# Binder variants against an HTH merR-type domain-containing protein

The target is an HTH merR-type domain-containing protein from Alphaproteobacteria.

Target sequence: MQTKLRRPATTFTITQLCREFSTTPRALRYYEEQGLLSPSREGQARIYSYRDRARLILILRGKGVGLALAEIRDIFDLYGRDDGLIAQNTYALRKYRERIAAFEVQRQEIDKAIAGLHIASAQLEEELSKTSRAAA

Starting minibinder sequence: SLEEIIDALDFEYGILGLKIYRLEYMIAHVGDGERKEELKEELRAAFDKIERVIEATRINAALLAEERARQ

Structure prediction before any mutation:
Amino acid sequence: MQTKLRRPATTFTITQLCREFSTTPRALRYYEEQGLLSPSREGQARIYSYRDRARLILILRGKGVGLALAEIRDIFDLYGRDDGLIAQNTYALRKYRERIAAFEVQRQEIDKAIAGLHIASAQLEEELSKTSRAAA
Amino acid sequence: SLEEIIDALDFEYGILGLKIYRLEYMIAHVGDGERKEELKEELRAAFDKIERVIEATRINAALLAEERARQ
Repeated sequence: MQTKLRRPATTFTITQLCREFSTTPRALRYYEEQGLLSPSREGQARIYSYRDRARLILILRGKGVGLALAEIRDIFDLYGRDDGLIAQNTYALRKYRERIAAFEVQRQEIDKAIAGLHIASAQLEEELSKTSRAAA
Repeated sequence: SLEEIIDALDFEYGILGLKIYRLEYMIAHVGDGERKEELKEELRAAFDKIERVIEATRINAALLAEERARQ
């Protein structure tokens, strides 16, 4: 029973992560400088753990939806603050709710933009149909 | 599509990584007892799950590469 806790041993090089996620060594080093990634060293080579890969995925997803690195760092810090203390759990719950609300507002604005584009596209399709019939 | 499957697997991987970090931190700070053993069992389950996600990602990435080579 005590021997059943087996941490994933899989590691990654900087080249493997850059290829897998279409990113650059400069970007990975920048995230390390910002405290977001913590690779170990083997000689001069950086060795990224499964945890570093998970953090990289979340960094890239957050950037893709327009979050600043500071906001991404806050998300990482909130997970680390959930150590069973009531005060920290209360803080984390409030922060999670604030983030959910912000995302819901952003989603609503995106939905409105998409709806507007549907209307505009339909109008243009109608104008093009009129032009084609008149030319015929 | 394979790209949507890989994207979902990558997201699951990221969330599992944060969960594992939280579980390890909690285990290091809770006293010995039933609660600590419950957390260790959750951590074991999370390790098992992330291993399966790693394998599923490898399989689907290989399938996607094969699909792209045909197009």

All structures and binding outcomes here are computed predictions, and none has been measured.

## Y13M/I50W

Y13M/I50W is predicted to make the starting binder hold the target less tightly. It removes an aromatic ring from the binder's first helix and adds a bulky one to the second. Neither sequence can be placed reliably on the target, so contacts offer no explanation. The start remains the working design.

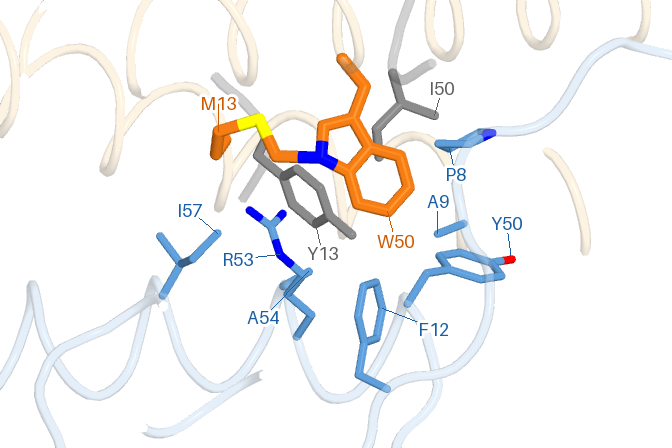
Y13M/I50W near target P8, F12 and Y50, with old side chains gray, new ones orange and target residues blue. Dashes in these pictures mark polar contacts in a single prediction; the text goes by what most predictions agree on, which may be fewer bonds.

## R22E/L43F

Introduced into the binder, R22E/L43F is a setback for predicted binding. A charge reverses on the first helix and a leucine becomes aromatic on the second. With the binding geometry uncertain, neither mutation can be singled out, and both are dropped.

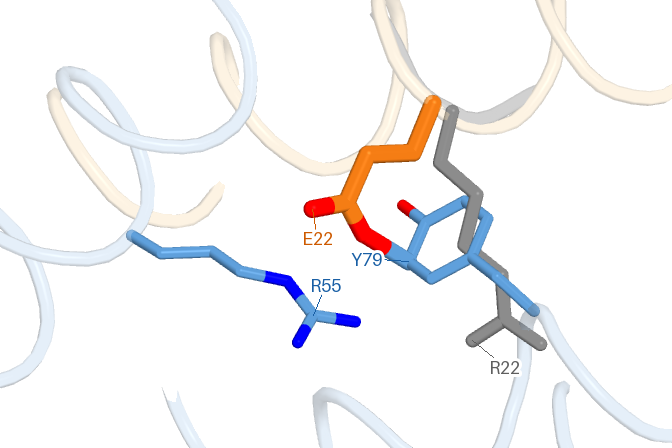
R22E near target R55 and Y79, with the old binder superimposed on the new pose.

## L18M/E24K

Variant L18M/E24K has lower computed affinity than the working design. The first helix receives a more flexible hydrophobic side chain and exchanges an acid for a base. The complex is too uncertain to show which matters, and the starting sequence stays.

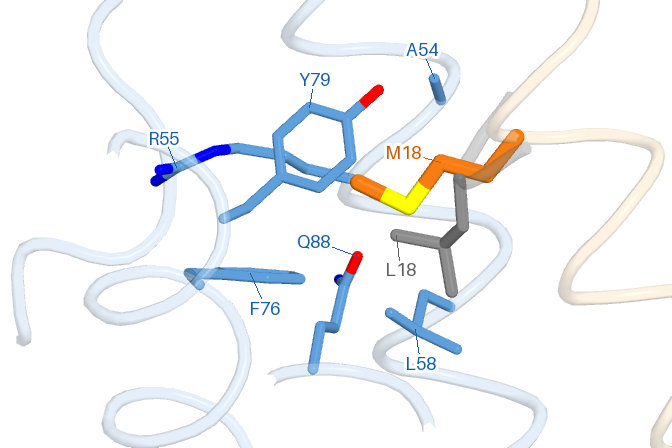
L18M beside target L58, F76 and Y79.

## Y25R/F47E

Consider Y25R/F47E: it is expected to hurt binding. Each binder helix trades an aromatic ring for a charged group. That could remove useful packing surface, but no dependable model supports the inference. The pair is set aside.

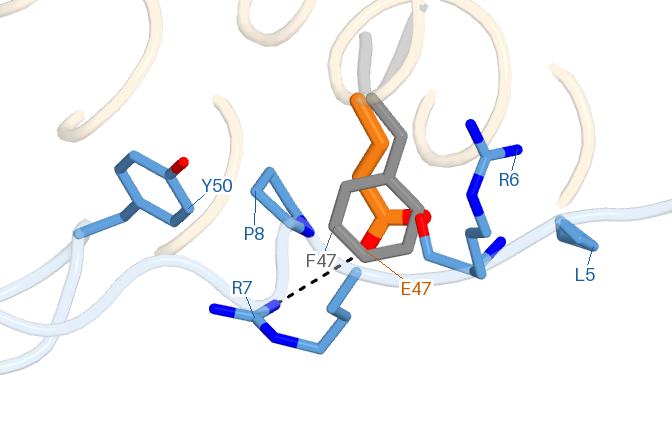
F47E beside target L5, R6, R7, P8 and Y50.

## I15M/R44Q

The binder is changed by I15M/R44Q, and a large enhancement of predicted binding follows. The complex now takes a well-defined arrangement. On the binder's second helix, Q44 lies against target R6 and hydrogen-bonds to its backbone, while M15 on the first helix only grazes target L58.

Target R6 belongs to a basic loop that includes K4 and R7, so glutamine plausibly replaces electrostatic repulsion with a neutral hydrogen bond. Its share of the gain is not isolated, however. Both mutations enter the working design.

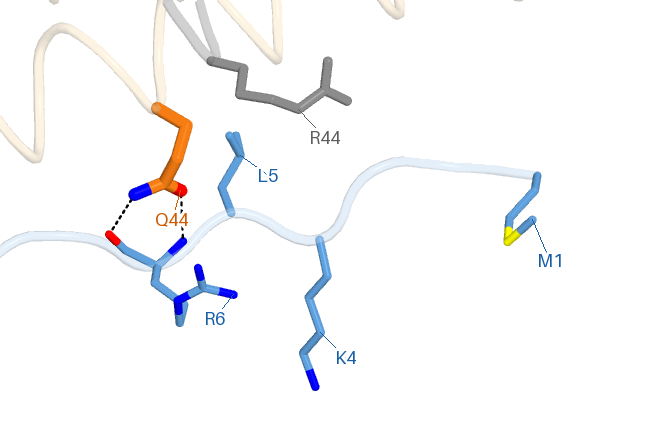
R44Q with target K4, L5 and R6.

## F11W/L43F

When F11W/L43F is made, the computed outcome is a steep decline in binding. Binder F11 had rested against target R61, and binder L43 against target L5. With both enlarged, the complex loses its reliable arrangement, perhaps through crowding. L43F has now appeared in two unfavorable pairs, though never alone. Neither mutation is kept.

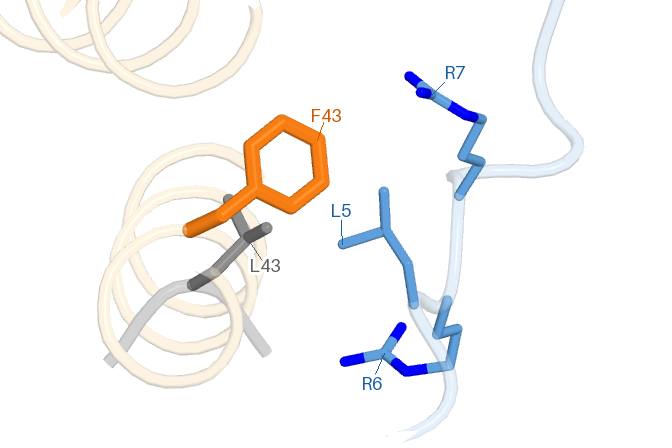
L43F with target L5, R6 and R7.

## G14Y/K40T

Put simply, G14Y/K40T makes the modelled binder stick far less tightly. Binder G14 lies just within reach of target A54, I57 and L58, and the tyrosine replacing it presses on L58. On the second helix, binder position 40 switches from target T3 to L5.

The second helix gains contacts elsewhere, but binder Y25 loses its hydrogen bonds to the backbone of target R81 and D82. Glycine may permit a close approach of helices that a large ring disturbs. The working design is unchanged.

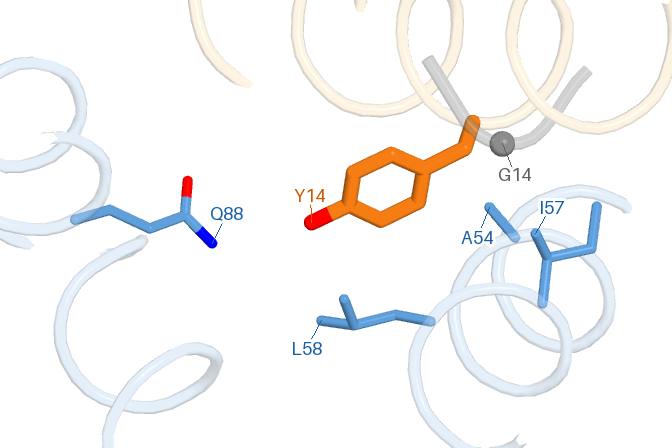
G14Y facing target A54, I57 and L58.

## D10N/L18Q

On the first helix, D10N/L18Q is an improvement for predicted binding. Binder D10 formed a salt bridge with target R53 but sat near the like charge of target E20. N10 hydrogen-bonds to R53 and still touches target I57, probably preserving a polar link without the repulsion.

Binder Q18 retains leucine's contacts with target L58 and Y79 and adds F76. Elsewhere, binder E24 gains a salt bridge to target R51. The credit cannot be divided, and both mutations are carried forward.

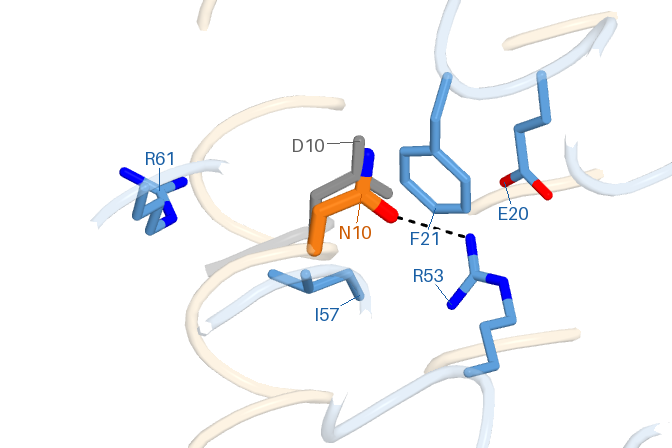
D10N among target E20, R53 and I57.

## Y25F/F47Y

For variant Y25F/F47Y, predicted affinity falls far below that of the working design. Binder F25 still lies along target G80, R81 and D82, but lacks tyrosine's hydrogen bond to the D82 backbone. Binder Y47 gains a hydrogen bond to target R7, while its neighbors on the second helix lose contacts with target P8, T10 and F12.

Either the missing hydroxyl or the added one could be responsible, since a new hydrogen bond need not repay disturbed packing. Both mutations are discarded.

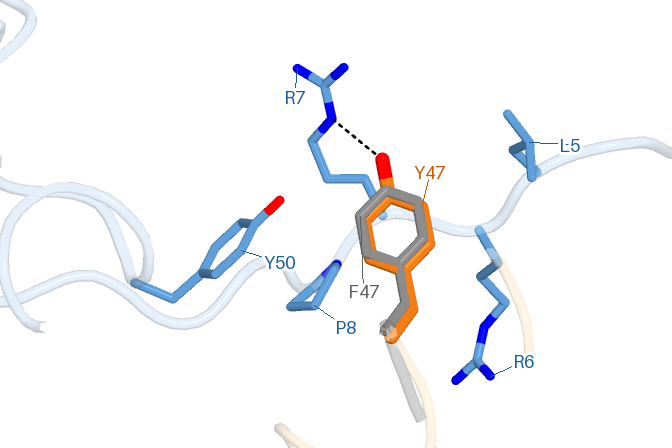
F47Y alongside target L5, R6, R7 and P8.

## Y21E/I54Y

Take Y21E/I54Y: it helps binding in the prediction. Binder Y21 lay against target Y79 and G80, whereas E21 meets target R51 and forms a salt bridge with R55. On the second helix, binder Y54 keeps isoleucine's contacts with target F12 and R53 and also reaches T10.

An acid seems suited to this pair of arginines, and the larger ring may cover more surface. The two mutations join the working design together.

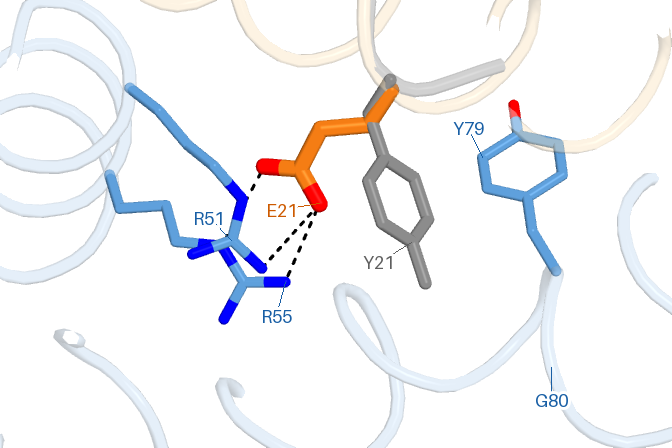
Y21E with target R51, R55, Y79 and G80.

## G17I/I20F

The first helix is changed by G17I/I20F, and what follows is a severe impairment of computed binding. Binder G17 scarcely met target A54, while I17 contacts both A54 and Y50. Binder position 20 leaves target Y50 for R7 and P8.

Binder Y13 also loses target Y50, and the salt bridge from binder E21 to target R55 disappears. The added bulk appears to displace established interactions, and the pair is not retained.

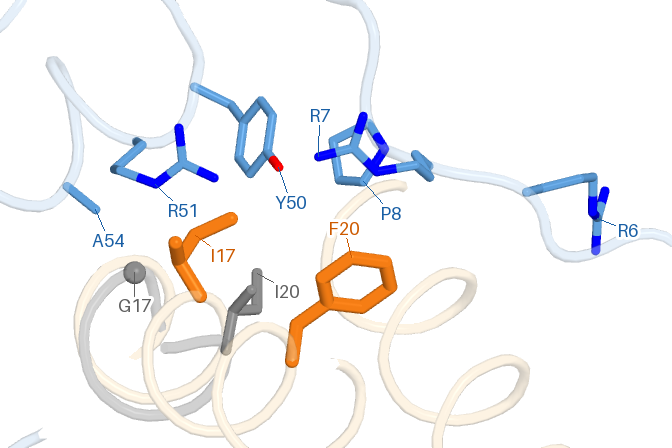
G17I/I20F near target R7, P8, Y50 and A54.

## Q18L/T57I

With Q18L/T57I, the expected outcome for binding is essentially no change. Binder L18 touches target L58 and F76, as glutamine did, and adds Y79. Binder position 57 only skims target E20 and R53 with either side chain.

Unless the effects cancel, position 18 accepts both residues, which suggests that D10N mattered more in the earlier pair. The working design keeps Q18 and T57.

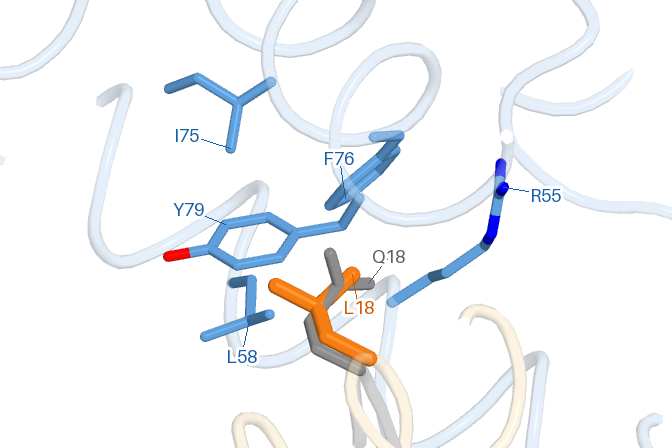
Q18L beside target L58, F76 and Y79.

## Y13L/H29N

Y13L/H29N is predicted to loosen the binder's hold. The ring of binder Y13 spans target Y50, R53, A54 and I57, whereas leucine merely brushes the last three. Farther along the first helix, binder H29 had only marginal contact with target D83 and L85, and N29 has no consistent partner. Lost aromatic packing is the likelier cause, and neither mutation is adopted.

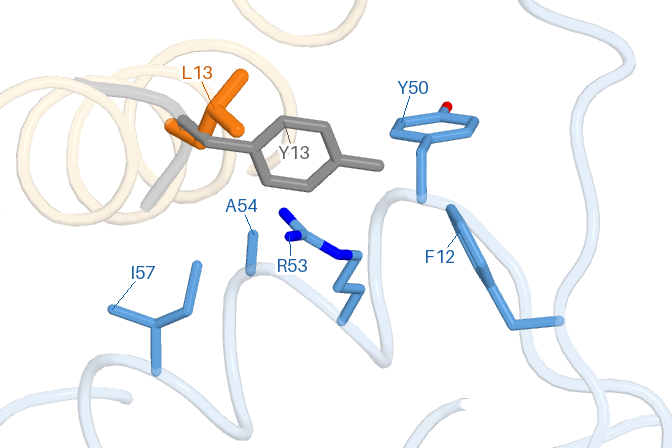
Y13L facing target Y50, R53, A54 and I57.

## Q18D/F47Q

Introduced together, Q18D/F47Q is a major setback for modelled binding. Binder D18 hydrogen-bonds to target Y79 but gives up L58 and F76. Binder F47 had covered target L5, R6, R7, P8 and Y50, of which Q47 retains only P8. Both sites shed nonpolar packing, for which the new polar contacts apparently cannot compensate. The working design stands.

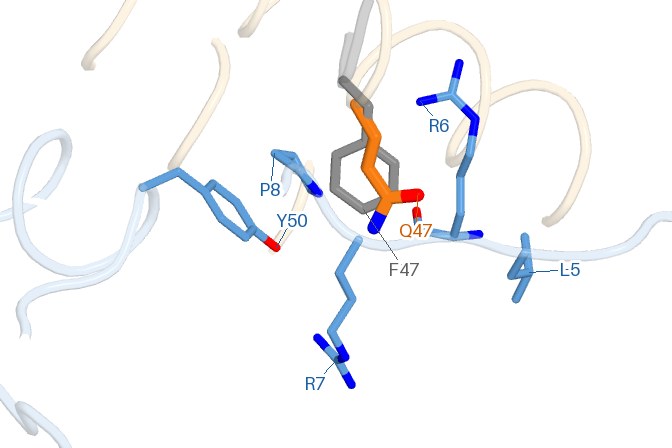
F47Q with target L5, R6, R7, P8 and Y50.

## E21F/E24K

Variant E21F/E24K shows decreased predicted affinity relative to the working design. Phenylalanine at binder position 21 touches target R51 and G80 but forfeits the salt bridge to R55. Binder E24 had paired with target R7, and K24 puts a positive charge there instead, although it hydrogen-bonds to target Y50. Poorer charge complementarity is a reasonable explanation, and both glutamates stay.

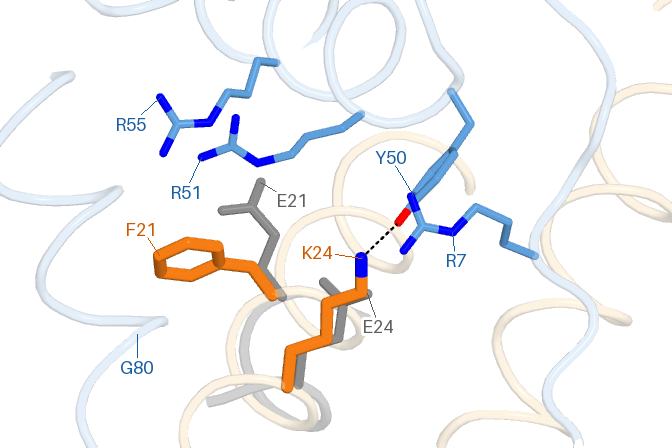
E21F/E24K among target R7, Y50, R51 and R55.

## N10I/Y13V

Now consider N10I/Y13V: it greatly hurts computed binding. Binder I10 still meets target I57 but cannot make asparagine's hydrogen bond to R53. Binder V13 reaches target A54 and I57 but loses Y50 and R53. Both positions thus release the same arginine, and two β-branched residues may also suit the first helix poorly. The mutations are left out.

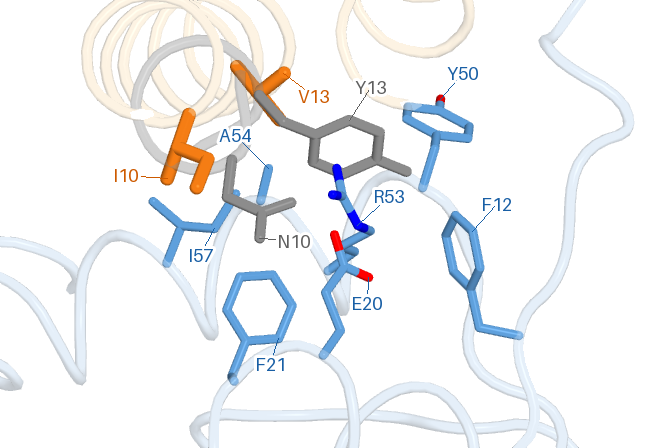
N10I/Y13V near target Y50, R53, A54 and I57.

## The resulting design: D10N/I15M/L18Q/Y21E/R44Q/I54Y

The best design overall carries these six mutations. It has a confidently modelled interface and is predicted to bind far better than the start.

Final sequence: SLEEIIDALNFEYGMLGQKIERLEYMIAHVGDGERKEELKEELQAAFDKIERVYEATRINAALLAEERARQ

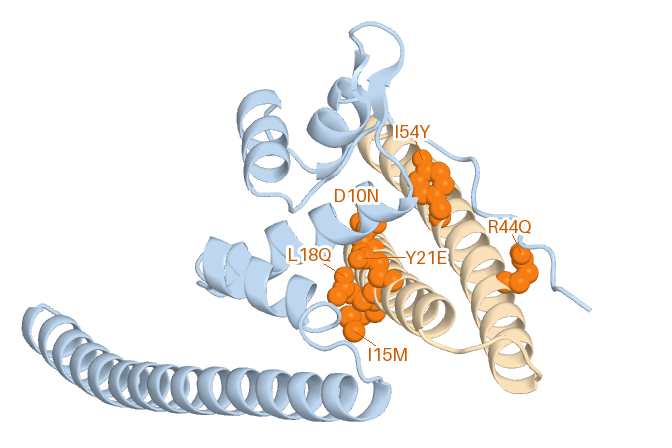
The whole final complex, with the target pale blue, the binder pale orange and side chains that differ from the start as orange spheres.

## What this target wants from a binder

Because the mutations came in pairs, preferences at single positions are inferences. On the binder's first helix, the predictions favor a neutral hydrogen-bonding residue at 10, between target E20 and R53, and an aromatic ring at 13, across the target helix from Y50 to I57. Binder F11 and either glutamine or leucine at 18 cover target L58. Acids at binder positions 7, 21 and 24 pair with target R61, R55 and R7, respectively.

The second helix follows the target's N-terminal loop. Here the predictions favor glutamine at binder position 44 for a backbone hydrogen bond, with leucine at 43, phenylalanine at 47 and tyrosine at 54 for packing.

They disfavor designs that put bulk in place of binder G14 or G17, enlarge F11 and L43, remove the ring at 13 or 47, move the hydroxyl from 25 to 47, or replace the acids at 21 and 24. Added contacts tend to bring no predicted benefit when they displace this pattern of packing and complementary charge.